# Editing a minibinder against a Bacteroidota PD(D/E)XK endonuclease domain

The target was a PD(D/E)XK endonuclease domain-containing protein from Bacteroidota, possibly represented here by a single domain. Its binding site consisted mainly of strands and adjoining loops.

Target sequence: MDALIKAARKSSQESGTGSEFLVLSNLYRLGINAFISFGNTKQIDIIIQARNGMALTVDVKSVRDYSSIPVTNVRAKENHFLVVVVYNRRFADLKSLPDFYIIPSIKIDEIQEIYKAEKRLLKGKLSNFKDQWHFLAC

Starting binder, 77 residues: DKDRGYEEIHAARIVERDGKPHLQLVVFLLDKKNNIVAAATGYIDIKDVYKNKLVKKVLKNLKERIKIAKEKLKAAN

The predicted pose of the binder on its target:
């Protein structure tokens, strides 16, 4: 139980930030006009300036293992998306690609599970949203 | 007030202008449907970051700490 284990645990506190940059990187590769959001706006990590004068707003969630994704406090709004990054216990394996799910936030109520007043997304319910980057390519 | 229903979002990215990296800052004003009803944009050449008073102060402190580290390395060798 040494410094390597503590470094891995400390990096989990930073995994959300890394996942935001990874999503941003994918958007840049796709030619999408994306920005990091900052300041006091909760639930918006990335904003996309679409060609039609609309903004698409993105909330990034990540899981390092096989856990379901908590969505109790997720904003449900048109042109607002949840992007889920799933590492399947391979977070530190840079040769392993995470799974990406692009989910319209208004669809979350249709796929969420409620347990003890918590709202969560199960990975098995996300297949239709896998790699749907075109939802963000306006 | 009349601003109800609008959301102000502060955004940033790195972009190249004339072959040089710039920090682009944008303030978006969105209505409830995420129409961009206003936007203001500004650019800072990344090399000019050092002109900011707070950046200068931080960098001065960091350089002094590195100077101390260099002296310790010389004494150890």

All structures and outcomes described here were predicted by computation, and none was measured in an assay.

In the starting model, the binder's first strand formed backbone hydrogen bonds with target I36 and F38. Its second strand lay against target F35, and the following loop met target G53, M54 and A55. Each step edited the baseline, meaning the best design so far. Residues belong to the binder unless marked as the target's.

## Step 1: L30M and N34D

Modelled in complex with the target, the L30M/N34D variant was seemingly a weaker binder, and it was set aside. M30 touched target A55 as leucine had. D34 gained a salt bridge with target K77 but lost the hydrogen bond to target T57, while E7 lost its salt bridges with target R75 and K77. The new carboxylate may have competed with E7, although neither edit was tested alone.

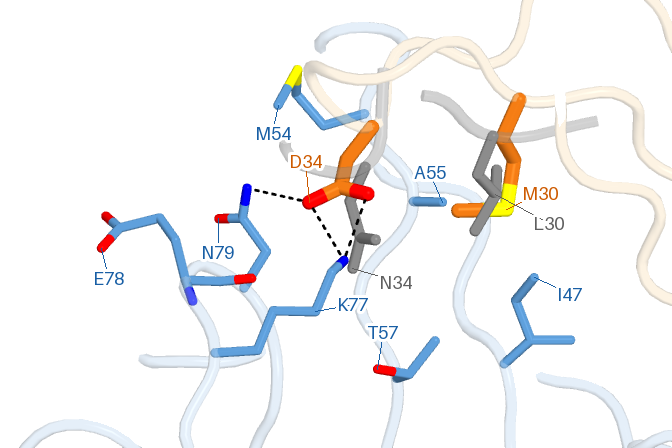
N34D and L30M near target A55, T57, K77 and N79, with old side chains in gray, new ones in orange and target residues in blue. Throughout, dashed lines are the polar contacts of just the one model drawn; the text goes by what most predictions agree on, which may be fewer bonds.

## Step 2: H10P, K33Q and N35Q

Next came H10P, K33Q and N35Q. They left predicted binding about the same and were not kept. P10 preserved the backbone hydrogen bond and packing with target F38, and Q35 still rested on target M54. Q33 lost the backbone hydrogen bond to target N79, while binder I36 gained contact with target Q49.

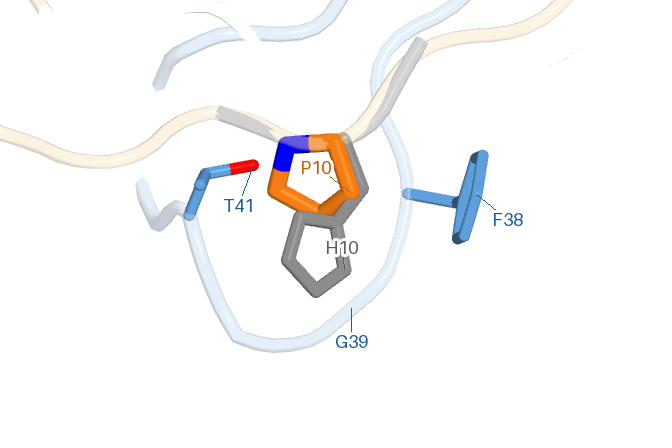
H10P beside target F38, G39 and T41.

## Step 3: A11L, R13M and K32Y

Bearing A11L, R13M and K32Y, the binder was predicted to bind far less strongly, so the baseline stood. A11 and R13 had lain against target F35, R13 had hydrogen-bonded to target N33, and K32 had only grazed target K77. The variant could not be placed reliably, leaving no new contacts to explain the loss.

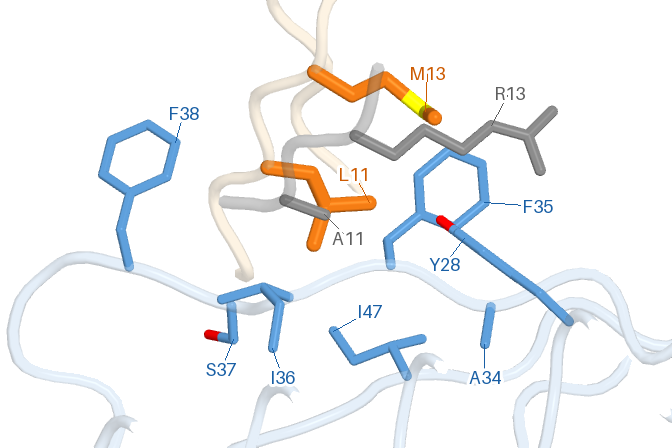
A11L and R13M near target Y28, F35, S37 and I47.

## Step 4: I36F

The I36F variant's predicted grip was looser than the baseline's, and isoleucine stayed. The ring retained packing with target G53, M54 and A55 and reached target Q49, but the backbone hydrogen bond with target G53 disappeared, as did that from K33 to target N79. The larger side chain probably displaced the loop.

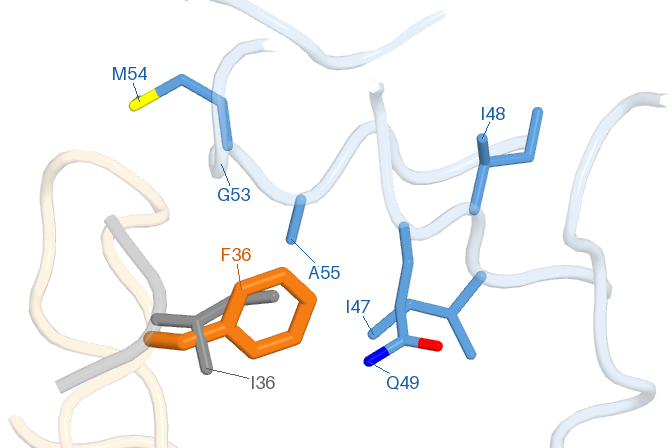
I36F against target Q49, G53, M54 and A55.

## Step 5: A11L and L30I

Introducing A11L and L30I brought a decline in computed binding, and both were dropped. L11 reached beyond target F35 to target S37 and I47, yet Q24 and F28 lost contact with target F35. I30 scarcely met target A55, where leucine had packed. Extra bulk at position 11 may have crowded its neighbours, though L30I could also have been responsible.

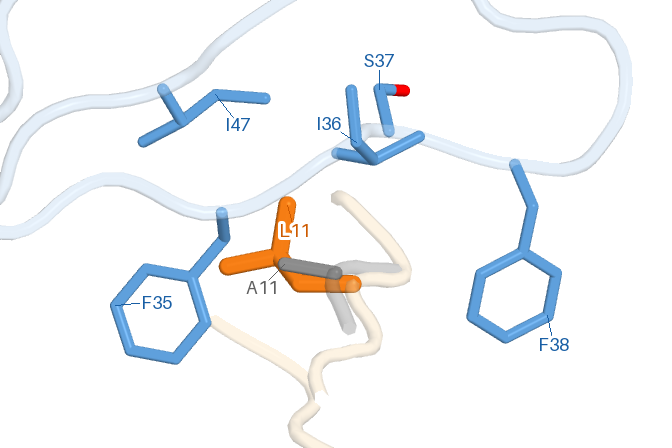
A11L beside target F35, S37 and I47.

## Step 6: A12Y, R13K and I44V

Compared with the baseline, the A12Y/R13K/I44V variant was predicted to bind tighter, and it became the new baseline. Y12 kept alanine's backbone hydrogen bond and extended its packing from target F38 to target I36. K13 reproduced arginine's contacts, position 44 had no persistent contact either way, and binder I36 gained target Q49. The ring's coverage of hydrophobic surface was a plausible cause, but it was not isolated.

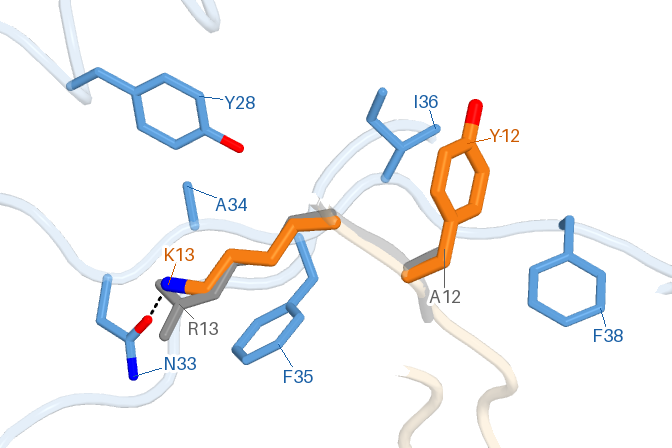
R13K and A12Y near target N33, F35, I36 and F38.

## Step 7: H10N, Q24E and N34Q

In the modelled complex, the H10N/Q24E/N34Q variant seemed no different as a binder, and the baseline remained. N10 and E24 preserved the contacts with target F38 and F35, respectively. Q34 still bonded to the backbone of target A55 and N79, but lost the hydrogen bonds to target T57 and K77, merely resting against the latter.

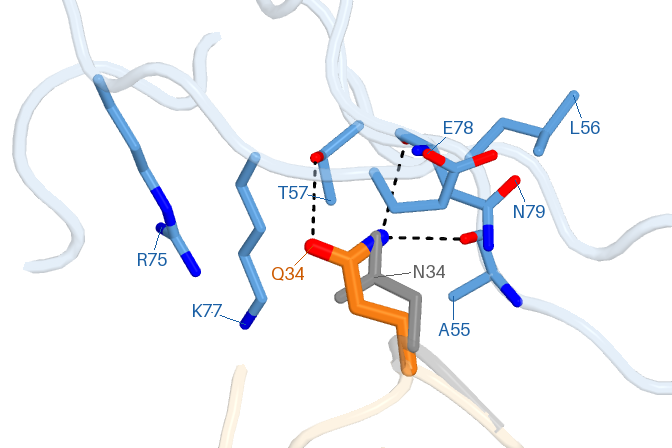
N34Q among target A55, T57, K77 and N79.

## Step 8: E7L and K13L

This step concerned E7L and K13L. Together they hurt predicted binding severely and were discarded. No dependable complex emerged, but leucine could supply neither E7's salt bridges with target R75 and K77 nor K13's hydrogen bond to target N33. Either edit might have mattered.

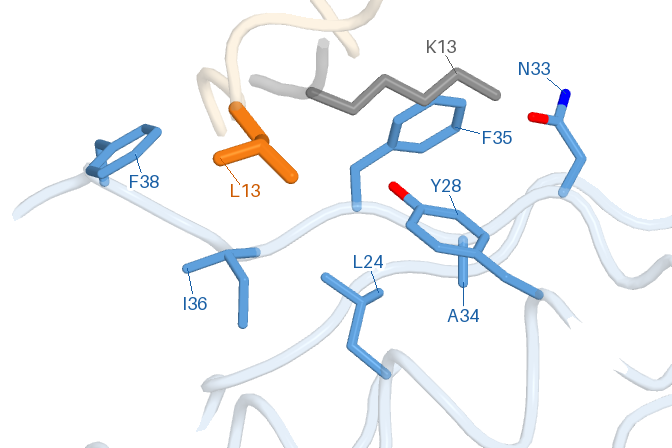
K13L near target Y28, N33 and F35.

## Step 9: Y12W, V26F and N34D

Carrying Y12W, V26F and N34D, the binder was expected to bind much less strongly, and the edits were abandoned. Y12 had covered target I36 and F38, V26 had touched target F35, and N34 had made hydrogen bonds around target T57. Added bulk or charge may have disturbed these contacts, but the variant's placement was too uncertain to tell.

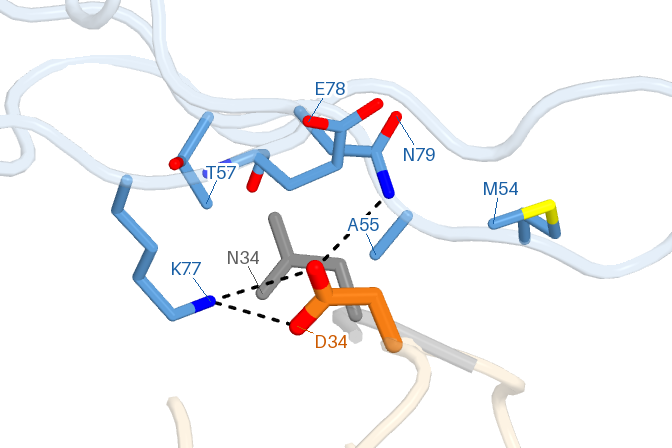
N34D beside target A55, T57, K77 and N79.

## Step 10: A11L and I36Q

The A11L/I36Q variant's computed hold on the target was far looser, leaving the baseline unchanged. Leucine enlarged a small residue facing target F35, while glutamine put a polar amide where isoleucine had lain against target M54 and A55. Without a trustworthy model of the complex, crowding and lost hydrophobic contact remained conjectures.

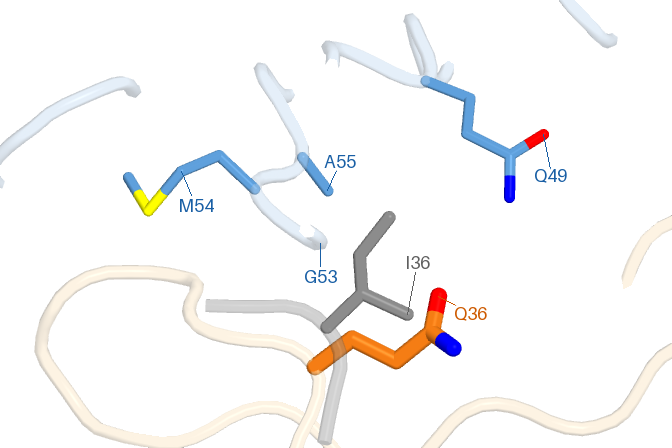
I36Q near target Q49, G53, M54 and A55.

## Step 11: E8R, H10N and A11R

Making the E8R, H10N and A11R edits produced a steep decline in predicted binding, and the set was rejected. No binding arrangement was well supported. E8 had only brushed target T41, and N10 had preserved its contacts in step 7, so suspicion fell on the long, charged arginine replacing A11 against target F35.

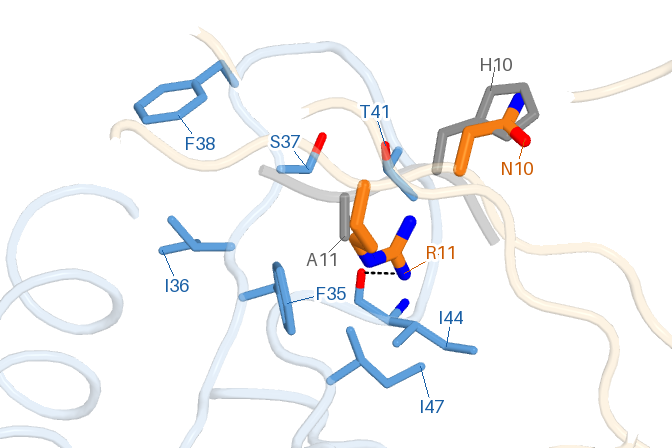
A11R and H10N near target F35, S37, F38 and I47.

## Step 12: F28L

Set against the baseline, the F28L variant was predicted to bind more weakly, so phenylalanine stayed. Its ring had spanned target F35, I47 and Q49, whereas leucine hardly reached target I47. Binder I36 also lost target Q49. The smaller side chain apparently left this patch underfilled, with nothing to compensate.

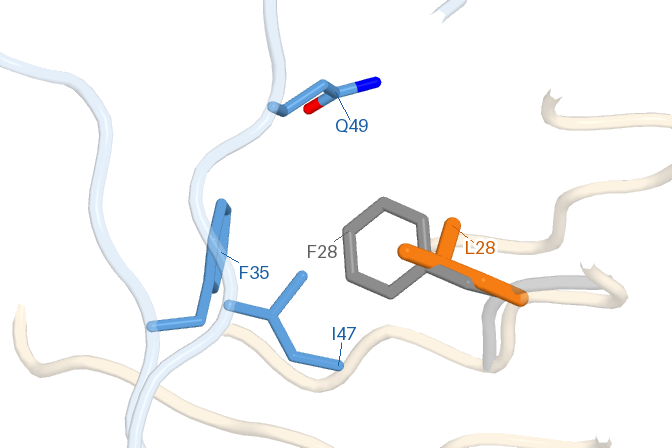
F28L facing target F35, I47 and Q49.

## Step 13: H10N

Modelled with the target, the H10N variant appeared to be a stronger binder and became the baseline. Asparagine made the same backbone hydrogen bond and packing with target F38 as histidine, so the contacts did not explain the gain. The result suggested that the accompanying edits in steps 7 and 11 had masked its benefit.

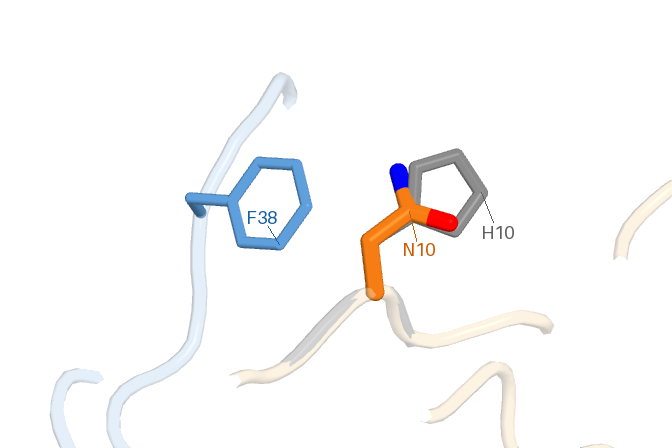
H10N beside target F38.

## Step 14: K13E

The next edit was K13E. It made no appreciable difference to predicted binding, and lysine was retained. Glutamate gave up the hydrogen bond to target N33, stayed against target F35 and reached target Y28. Elsewhere, I9 gained target I44, while Q24 lost target F35 and F28 lost target Q49. Neither the positive charge nor the hydrogen bond seemed essential.

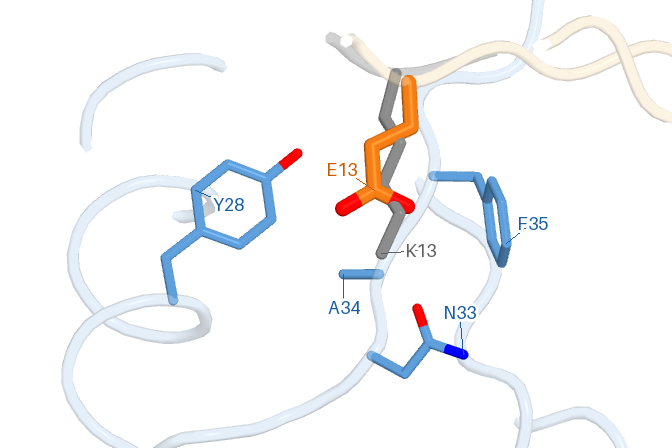
K13E near target Y28, N33 and F35.

## Step 15: Y12W, V26L and I36T

With Y12W, V26L and I36T, the binder was predicted to bind far less strongly, and the baseline held. W12 and L26 kept their predecessors' contacts. T36 bonded to the backbone of target A55 instead of target G53 and packed only against target M54. Despite some new contacts nearby, E7 lost its salt bridge with target K77, F28 left target F35, and L30 left target A55, suggesting that the interface had shifted.

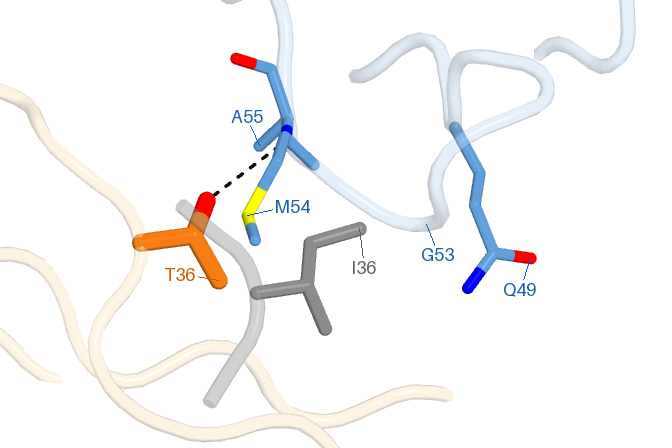
I36T beside target Q49, G53, M54 and A55.

## Step 16: I36T

With I36T alone, the modelled grip was looser than before, and the edit was dropped. Threonine kept the backbone pairing with target G53 and added hydrogen bonding there, but lost isoleucine's packing across target Q49, G53, M54 and A55. Polar contact apparently could not replace that fit. The larger decline in step 15 probably involved its other edits.

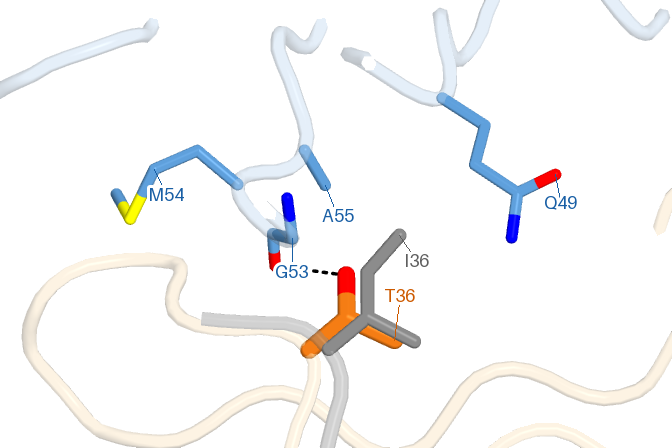
I36T with target Q49, G53, M54 and A55.

## Step 17: Y12E, F28V and N35Q

Introducing Y12E, F28V and N35Q gave no clear shift in computed binding, and none was adopted. E12 kept its backbone hydrogen bond with target I36 but lost the packing there, and V28 only skimmed target I47. Q35 added hydrogen bonds to the backbone of target N52 and G53, while I9 reached target I44 and K13 reached target Y28. These gains may have offset the loss of the rings.

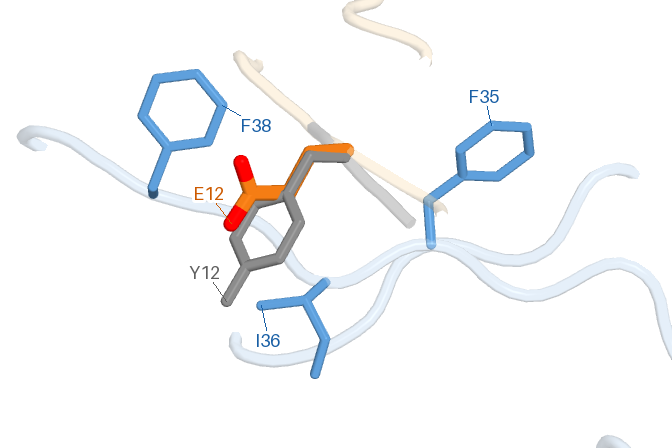
Y12E near target F35, I36 and F38.

## Step 18: D45P and I46M

Relative to the baseline, the D45P/I46M variant was predicted to bind tighter, and both edits were kept. Neither position, at the end of the third strand and in the next loop, touched the target consistently before or after. The contacts therefore offered no explanation, although proline's restricted backbone might have steadied the fold.

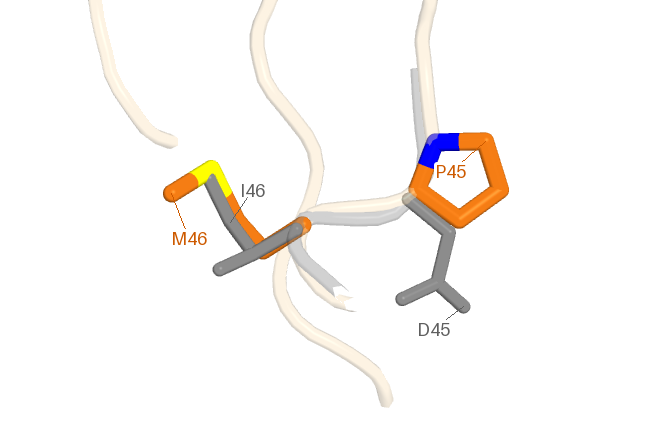
D45P and I46M, with no target residue close enough to be drawn.

## What the target wants from a binder

The best design came from step 18 and carried H10N, A12Y, R13K, I44V, D45P and I46M. Its interface was modelled with confidence, and its predicted binding was far better than that of the starting design.

Final sequence: DKDRGYEEINAYKIVERDGKPHLQLVVFLLDKKNNIVAAATGYVPMKDVYKNKLVKKVLKNLKERIKIAKEKLKAAN

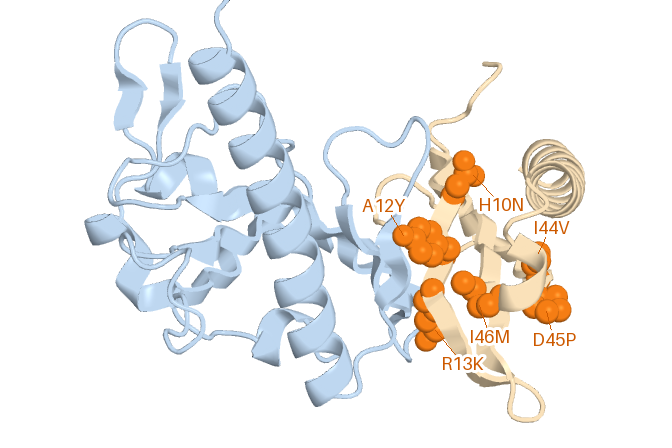
The whole final complex, with the target in pale blue, the binder in pale orange and side chains that differ from the start as orange spheres.

The predictions favored a strand paired with the backbone of target I36 and F38, with asparagine at position 10, a small alanine at 11 and, less certainly, tyrosine at 12. Lysine and glutamate served similarly at 13. The hydrophobic patch around target F35 and I47 suited a compact V26 and an aromatic F28, although a smaller residue at 28 was tolerated alongside other edits. In the loop, the models preferred isoleucine at 36 to phenylalanine or threonine. They also retained a neutral amide at 34 for hydrogen bonding and an acidic E7 opposite target R75 and K77.

The predictions argued against larger residues at 11 or 26, tryptophan at 12, aspartate at 34, and hydrophobic replacements at 7 or 13. Each of these was tried only in combination, so its individual cost remained uncertain.